# Fitting a nanobody to the helices of a DUF4168 protein

The surface this nanobody covers is made of two helical stretches and the short loop between them, with acidic side chains scattered among small polar and hydrophobic ones. It belongs to a DUF4168 domain-containing protein from Flavobacteriales. All structures and binding effects described here come from prediction, with no laboratory test behind them.

Target sequence: MKKLFLTLTLALASTALFAQIPSMNSMGIDPGKQTDMLMEQLASKIDMSDEQVAKMTDIHNEFFKAADKIVESGTMEQMNKLMGEKDSKVQSLLSKEDFIKYKEVTKQSTGALLDKMRKKSKE

Starting nanobody: QVQLQESGGGLVQSGGSLRLSCAASRNILSFVKMGWYRQAPGNQRELVASIRSDGTTKYVDSVKGRFTISRDIAENTVYLQMNSLNPEDTAVYYCKGTTVGYGTKDDYWGKGTQVTVSS

Predicted complex (target, then binder):
């Protein structure tokens, strides 16, 4: 009886460790950290002025804060609108070449937000 | 606190070569860009060469084909190999590192190393 419980517990713990995937919710609790990670990644690929760094930081602080609220209690339409508004602001700040790089850098995080919205709509 | 220390400057004859080193007090990949600048007497400080954290390099036209920027990540050091030097290259050479975080872009400068090219 005690050995059976130990064996089952070890198997479940091992399976849980391998199945764990970092979620945007655990990272998305702190919009400031998400923004800082993105800005460092962007600055490794594009050369931004002091003004561009400040404005891009403000845009993304507001974006991640609003995105967290929409994931919590919003709709896919609201998320798509938020993403479009963010992209429009960034496009007006960056050159055409740098905006292409921006879209490449943000592709995975955009996909993760949309996946979160799709999961929530099935609940 | 960030410290950048240049070395390798000196006096060299025209046509000669020098290699400058910039030792950083932290992992050089933590800078989004590092570079070399120079300032001749009576002039403004100007870019010579830069290297981004992804390895992309840039050079001012006057040094292309003569100067090479490189780095040793394990030694936390950035280099400037200077070949075919001429008297117009005479200047104080400065190492610069740039960080981005918390909505700001911060620049860090070394103290500089003198390069003098005689005719």
């Amino acid at each position: 009886m005690k050995k059976l419980f130990l064996t089952l517990t070890l198997a479940l713990a091992s399976t849980a460790l391998f199945a764990q995937i970092p979620s945007m919710n655990s990272m998305g609790i702190d919009p400031g950290k998400q923004t800082d990670m993105l800005m460092e990644q962007l600055a490794s690929k594009i050369d931004m002025s002091d003004e561009q760094v400040a404005k891009m930081t403000d845009i993304h602080n507001e974006f991640f804060k609003a995105a967290d609220k929409i994931v919590e209690s919003g709709t896919m339409e609201q998320m798509n609108k938020l993403m479009g508004e963010k992209d429009s602001k960034v496009q007006s700040l960056l050159s055409k070449e740098d905006f292409i790089k921006y879209k490449e850098v943000t592709k995975q995080s955009t996909g993760a937000l949309l996946d979160k919205m799709r999961k929530k709509s099935k609940e | 606190q960030v410290q950048l220390q240049e070395s390798g400057g000196g006096l060299v004859q025209s046509g000669g070569s020098l290699r400058l080193s910039c030792a950083a007090s932290r992992n050089i990949l933590s800078f989004v860009k590092m570079g070399w600048y120079r300032q001749a007497p009576g002039n403004q400080r100007e870019l010579v060469a830069s290297i981004r954290s992804d390895g992309t390099t840039k050079y001012v036209d006057s040094v292309k084909g003569r100067f090479t920027i490189s780095r040793d990540i394990a030694e936390n050091t950035v280099y400037l190999q200077m070949n075919s030097l001429n008297p117009e290259d005479t200047a104080v050479y400065y190492c610069k590192g740039t960080t981005v975080g918390y909505g700001t872009k911060d620049d860090y400068w070394g103290k500089g190393t003198q390069v003098t090219v005689s005719s």

Numbering is sequential along each chain, with no antibody scheme applied. At the outset, the binder's Val32 (CDR1) and Val100 (CDR3) rest on target Ala43. Its Lys33 and Arg52 form salt bridges with target Asp47, and its Lys105 forms one with target Asp50. Each variant mutates the best binder so far, the template, and is judged against it.

## 1. Positions 53 and 102

The first variant has glycine in place of Ser53, which grazes target Ser44 from CDR2, and glutamine in place of Tyr102, which lies against target Asp36 from CDR3 and hydrogen-bonds to it through the backbone. When the pair is modeled, the complex is greatly stabilized, and this becomes the template.

Gln102 keeps the backbone bond, so the ring seems dispensable. The binder's Asp54 now reaches target Lys45, perhaps because glycine lets CDR2 settle closer, though neither mutation is tested alone.

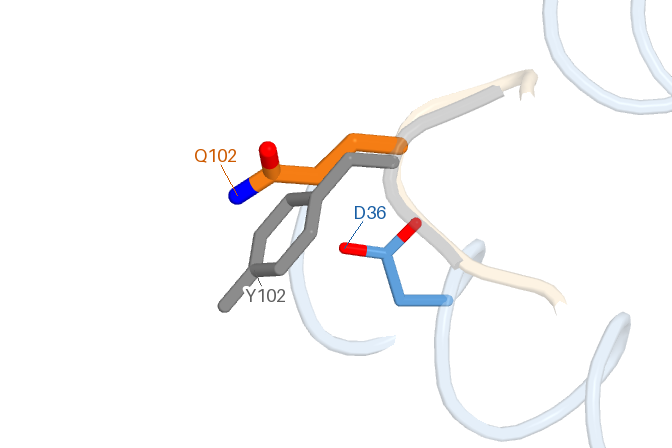
Glutamine in place of Tyr102 beside target Asp36, with the old side chain gray, the new one orange and target residues blue. Only one of the repeated predictions is pictured each time, with dashes for its possible hydrogen bonds; a bond that most other predictions lack is treated as absent in the text.

## 2. Positions 52 and 102

Next come asparagine in place of Arg52 and glutamate in place of Gln102. The arginine lies along target Ser44 and Lys45 and pairs with Asp47, though it sits near the target's like-charged Lys101; the glutamine's backbone bonds to target Asp36. Introduce both and you get a predicted decline in binding.

Asn52 hardly reaches the target, and the binder's Lys58 picks up a bridge to Asp47. Glu102 keeps its bond but brings negative charge close to Asp36. Lost packing and repulsion could both contribute.

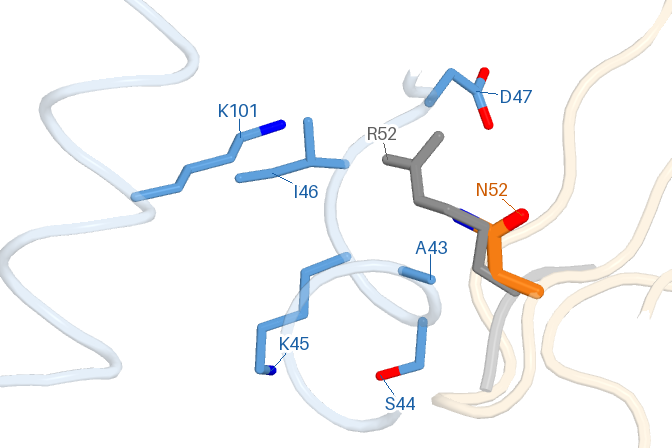
Asparagine in place of Arg52, with target residues Ala43 through Asp47 and Lys101.

## 3. Positions 32 and 52

Here we have isoleucine in place of Val32, which sits on target Glu40 and Ala43, and aspartate in place of Arg52, the partner of target Asp47. The variant is predicted to leave the binder far less able to bind.

No reliable docking emerges. An acid facing Asp47 is a plausible cause, and the larger isoleucine may also crowd the helix.

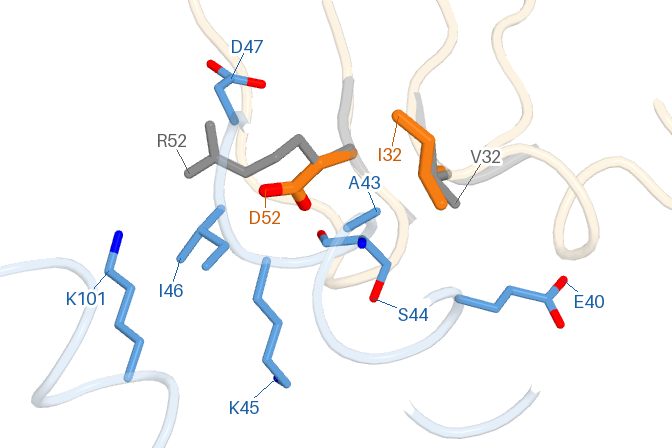
Aspartate in place of Arg52 and isoleucine in place of Val32, near target Glu40, Ala43 and Asp47.

## 4. Positions 53 and 104

This variant puts serine in place of Gly53, restoring the original residue beside target Ser44, and aspartate in place of Thr104, which brushes target Val53. When it is modeled, the complex is strongly destabilized.

Its placement is too uncertain to read contacts from. Serine may undo some of the first gain, while aspartate adds charge to an already acidic neighborhood.

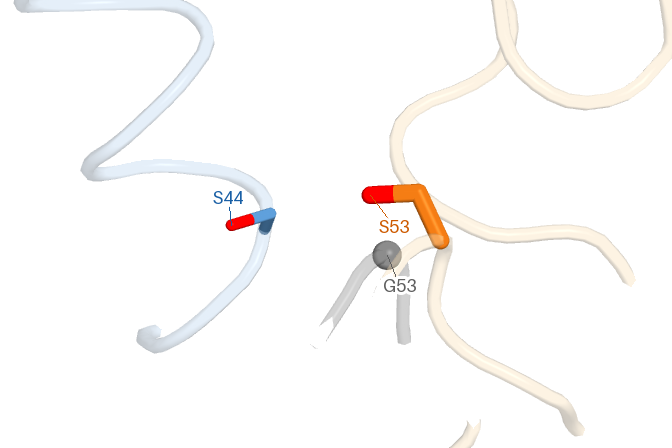
Serine in place of Gly53, next to target Ser44.

## 5. Positions 32 and 101

Now take leucine in place of Val32, over target Glu40 and Ala43, and threonine in place of Gly101, which just touches target Asp36. Introduce these and you get a steep decline in predicted binding.

There is no trustworthy pose. Both enlargements of Val32 have now fared badly, suggesting limited room, but each came with another mutation.

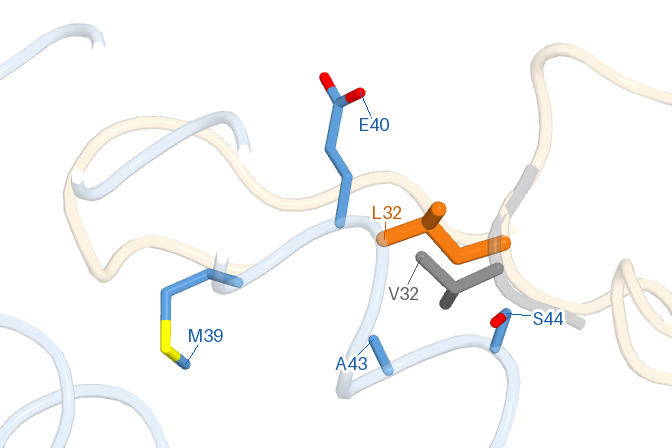
Leucine in place of Val32, facing target Met39, Glu40, Ala43 and Ser44.

## 6. Positions 33 and 54

The mutations are arginine in place of Lys33, which bridges to target Asp47, and glutamine in place of Asp54, which rests on target Ser44 and Lys45 and shares a backbone-to-backbone hydrogen bond with Ser44. The variant is expected to leave the binder less able to bind.

Arg33 preserves the salt bridge. Gln54 still touches Lys45 but loses both interactions with Ser44, making it the likelier culprit.

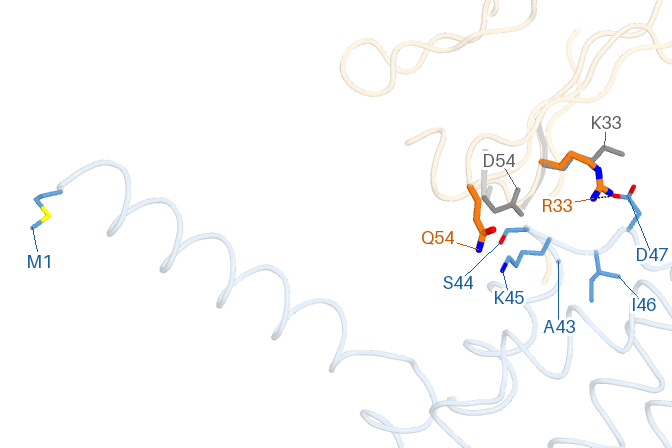
Glutamine in place of Asp54 and arginine in place of Lys33, with target Ser44, Lys45 and Asp47.

## 7. Positions 30 and 31

In CDR1 we try alanine in place of Ser30, which skims target Glu40, and leucine in place of Phe31, which has no consistent target contact. When these are modeled, the complex is stabilized, and both enter the template.

Ala30 is as peripheral as the serine, and Leu31 also makes no lasting contact. The contacts do not explain the gain; an effect on loop shape is one possibility.

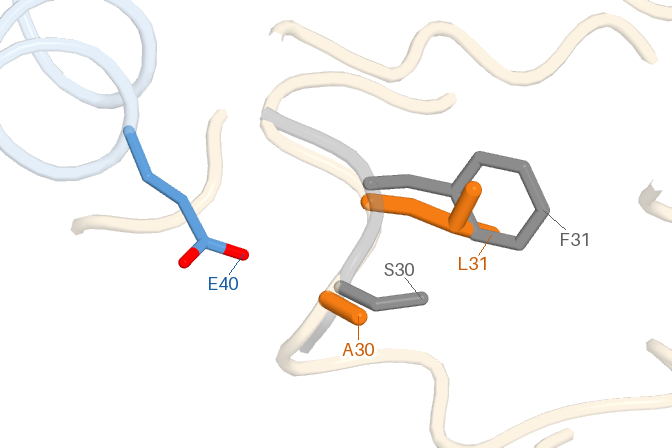
Alanine in place of Ser30 and leucine in place of Phe31, with target Glu40.

## 8. Positions 101 and 102

This variant carries asparagine in place of Gly101, lightly touching target Asp36, and valine in place of Gln102, whose backbone bonds to that same aspartate. Introduce them and you get a large predicted drop in binding.

The binder has no dependable placement. Valine branches close to the backbone and might disfavor the conformation that bond needs, but the asparagine cannot be ruled out.

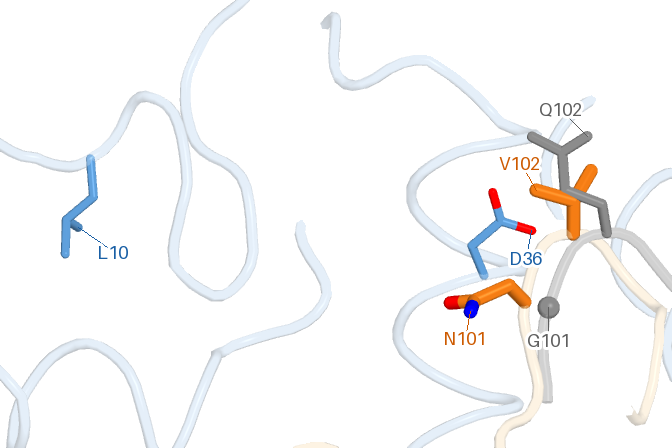
Valine in place of Gln102 and asparagine in place of Gly101, near target Asp36.

## 9. Positions 53 and 104

Here it is tyrosine in place of Gly53, beside target Ser44, and valine in place of Thr104, at the edge of target Val53. The variant is predicted to leave the binder much less able to bind.

No convincing complex forms. Valine is about the size of threonine, so I suspect the ring lacks room, although the threonine hydroxyl could matter too.

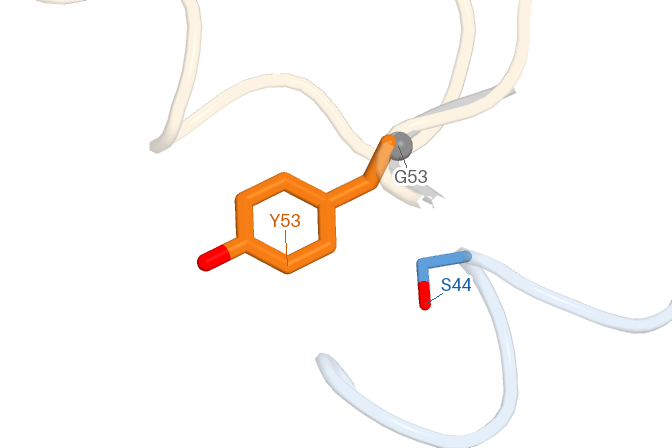
Tyrosine in place of Gly53, beside target Ser44.

## 10. Positions 53 and 104

The same sites now take alanine in place of Gly53 and serine in place of Thr104, where the template only grazes target Ser44 and Val53. When the pair is modeled, the complex is heavily destabilized.

Both light contacts persist, but the binder's Asp54 loses its backbone bond to target Ser44 and its packing on Lys45. Even a methyl group at position 53 may displace its neighbor, though position 104 has changed in every such test so far.

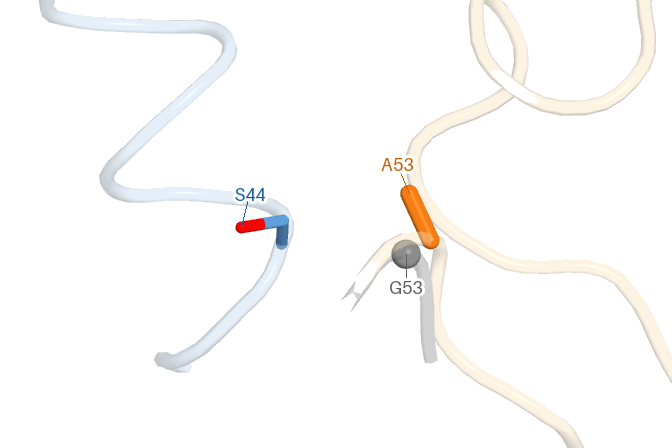
Alanine in place of Gly53, with target Ser44.

## 11. Positions 52 and 101

Next are leucine in place of Arg52 and arginine in place of Gly101, which lightly touches target Asp36. In this template Arg52 covers target Ser44 through Asp47, bonds to the backbone of Ala43, Ser44 and Ile46, and bridges to Asp47. Introduce both and you get an improvement in predicted binding, so both are carried forward.

Leu52 packs against target Lys45 and Asp47, while Arg101 finds no steady partner. The binder's Gly53 gains a backbone bond with target Ser44, Lys33 now also packs on target Asp47, and Val100 reaches target Val53. The compact leucine probably allows a closer fit that outweighs the lost polar bonds, although Arg101 may help indirectly.

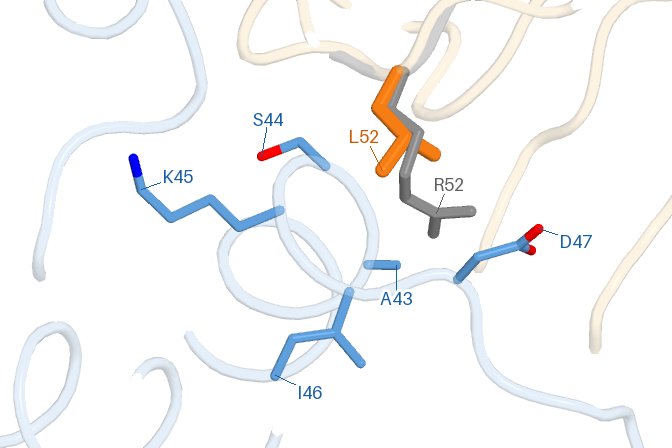
Leucine in place of Arg52, against target residues Ala43 through Asp47.

## 12. Positions 52 and 105

This variant has aspartate in place of Leu52, which rests on target Lys45 and Asp47, and glutamine in place of Lys105, which bridges to target Asp50, packs on it and Val53, and bonds to the Met48 backbone. It is expected to leave the binder far less able to bind.

The pose shifts. The binder's Asp52 and Asp54 both pair with target Lys45, but Gly53 and Asp54 lose their backbone bonds to target Ser44. Gln105 keeps the Met48 bond and offers Asp50 only a hydrogen bond. The new salt bridges apparently cannot repay these losses.

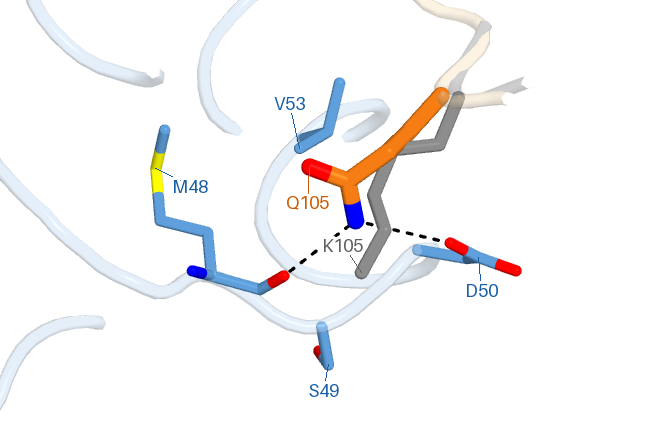
Glutamine in place of Lys105, with target Met48, Ser49, Asp50 and Val53.

## 13. Positions 100 and 105

Consider arginine in place of Val100, which nestles among target Met39, Ala43 and Val53, and arginine in place of Lys105, the partner of target Met48 and Asp50. When these are modeled, the complex is severely destabilized.

No reliable pose remains. Position 105 keeps its charge, so the more obvious problem is a long, charged side chain in the hydrophobic patch under position 100.

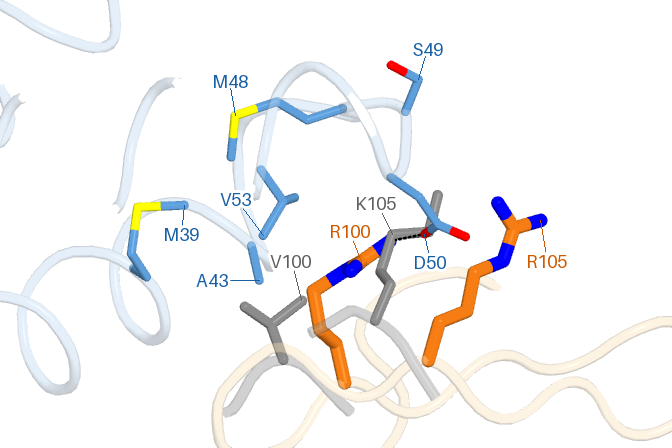
Arginine in place of both Val100 and Lys105, with target Met39, Ala43, Met48, Asp50 and Val53.

## 14. Positions 29 and 53

Now we have tyrosine in place of Leu29, which brushes target Glu40, and proline in place of Gly53, whose backbone bonds to target Ser44. Introduce the two and you get a sharp fall in predicted binding.

The docking is too uncertain to interpret. Proline lacks an amide hydrogen and restricts the backbone, both plausible liabilities here; the tyrosine's share is unknown.

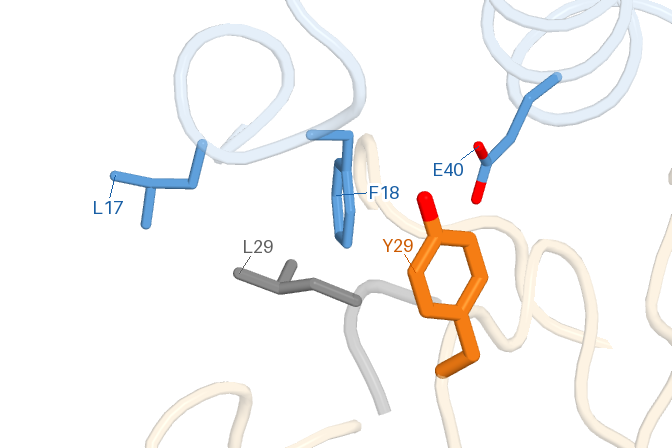
Tyrosine in place of Leu29, with target Leu17, Phe18 and Glu40.

## 15. Positions 52 and 54

This variant puts arginine in place of Leu52, over target Lys45 and Asp47, and asparagine in place of Asp54, which contacts target Ser44 and Lys45. It is predicted to leave the binder much less able to bind.

Arg52 recovers its bonds to the target backbone, but not its salt bridge. Binder positions 53 and 54 both lose their backbone bonds to Ser44, and Lys33 and Lys105 lose some packing. Close backbone pairing seems worth more than arginine's reach, though removing the charge at 54 may also hurt.

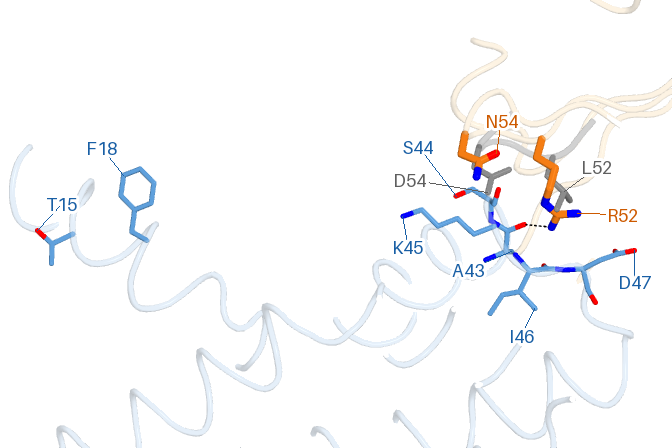
Arginine in place of Leu52 and asparagine in place of Asp54, along target Ala43 through Asp47.

## 16. Positions 54 and 103

The mutations are leucine in place of Asp54, on target Ser44 and Lys45, and alanine in place of Gly103, which lightly touches target Asp36, Val53, Ala54 and Thr57. When they are modeled, the complex is greatly destabilized.

No credible arrangement is found. Leucine removes an acid beside Lys45, and alanine adds bulk where CDR3 runs close to the target; either could be responsible.

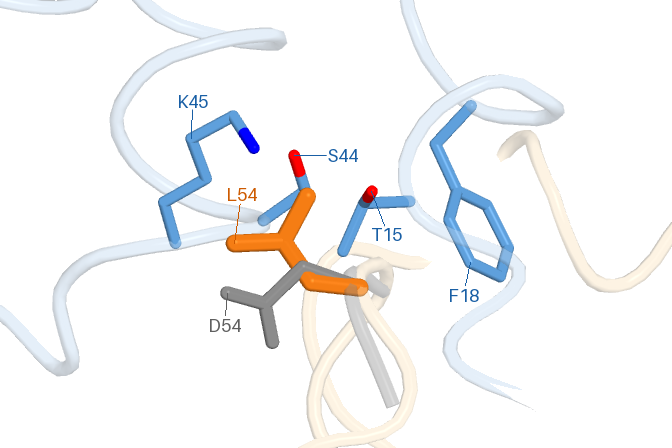
Leucine in place of Asp54, near target Ser44 and Lys45.

## 17. Positions 29 and 32

Here we try serine in place of Leu29, at the fringe of target Glu40, and glutamate in place of Val32, on target Glu40 and Ala43. Introduce these and you get a predicted decline in binding.

Ser29 loses contact, and Glu32 packs on target Ala43 and Ser44 with its charge near Glu40. The binder's Arg101 gains a salt bridge to Glu40, but CDR3 loses its bond to target Asp36 and some packing on Met39 and Val53. Repulsion at position 32 may be unsettling the fit.

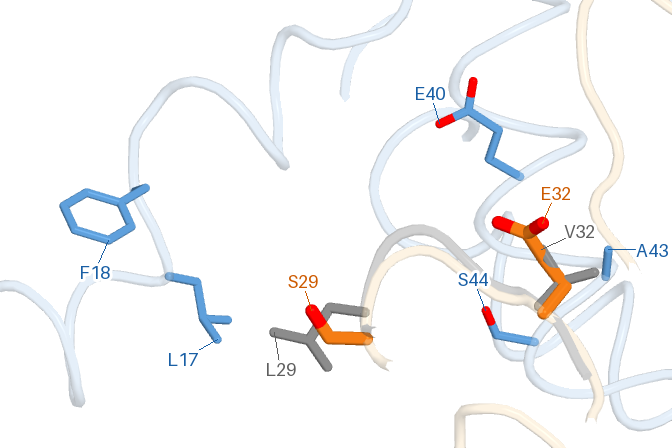
Glutamate in place of Val32 and serine in place of Leu29, with target Glu40, Ala43 and Ser44.

## What this target wants from a binder

The best design is variant 11, predicted to bind far better than the starting nanobody, with a confidently modeled interface. Its accumulated mutations give it Ala30, Leu31, Leu52, Gly53, Arg101 and Gln102.

Final nanobody: QVQLQESGGGLVQSGGSLRLSCAASRNILALVKMGWYRQAPGNQRELVASILGDGTTKYVDSVKGRFTISRDIAENTVYLQMNSLNPEDTAVYYCKGTTVRQGTKDDYWGKGTQVTVSS

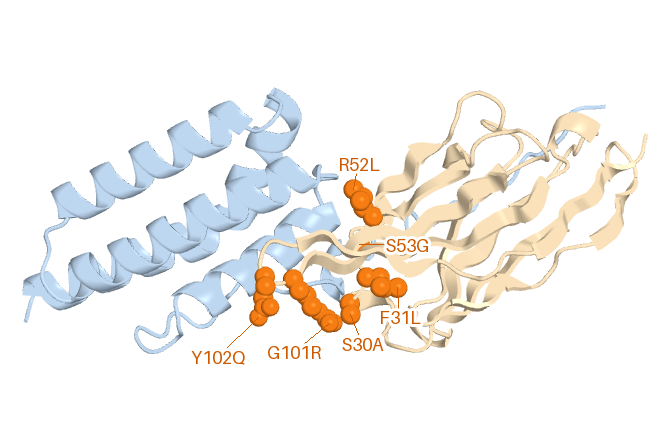
The whole final complex, with the target pale blue, the binder pale orange and side chains that differ from the start as orange spheres.

The predictions favor compact hydrophobic residues against the target's helices: valine at binder position 32 on Glu40 and Ala43, and valine at 100 on Met39, Ala43 and Val53. They favor lysines at binder positions 33 and 105 to meet target Asp47 and Asp50, and glutamine at 102, whose backbone bonds to target Asp36. In CDR2 they favor Leu52, Gly53 and Asp54, which pack around target Lys45 and bring two backbone hydrogen bonds to target Ser44.

Because the mutations came in pairs, individual preferences remain inferences. Still, the predictions argue against any side chain at binder position 53, replacing Asp54, enlarging either valine, or putting acids at 32, 52 or 102, close to the target's own. Above all, they disfavor trading the close backbone fit at Ser44 for extra side-chain bonds.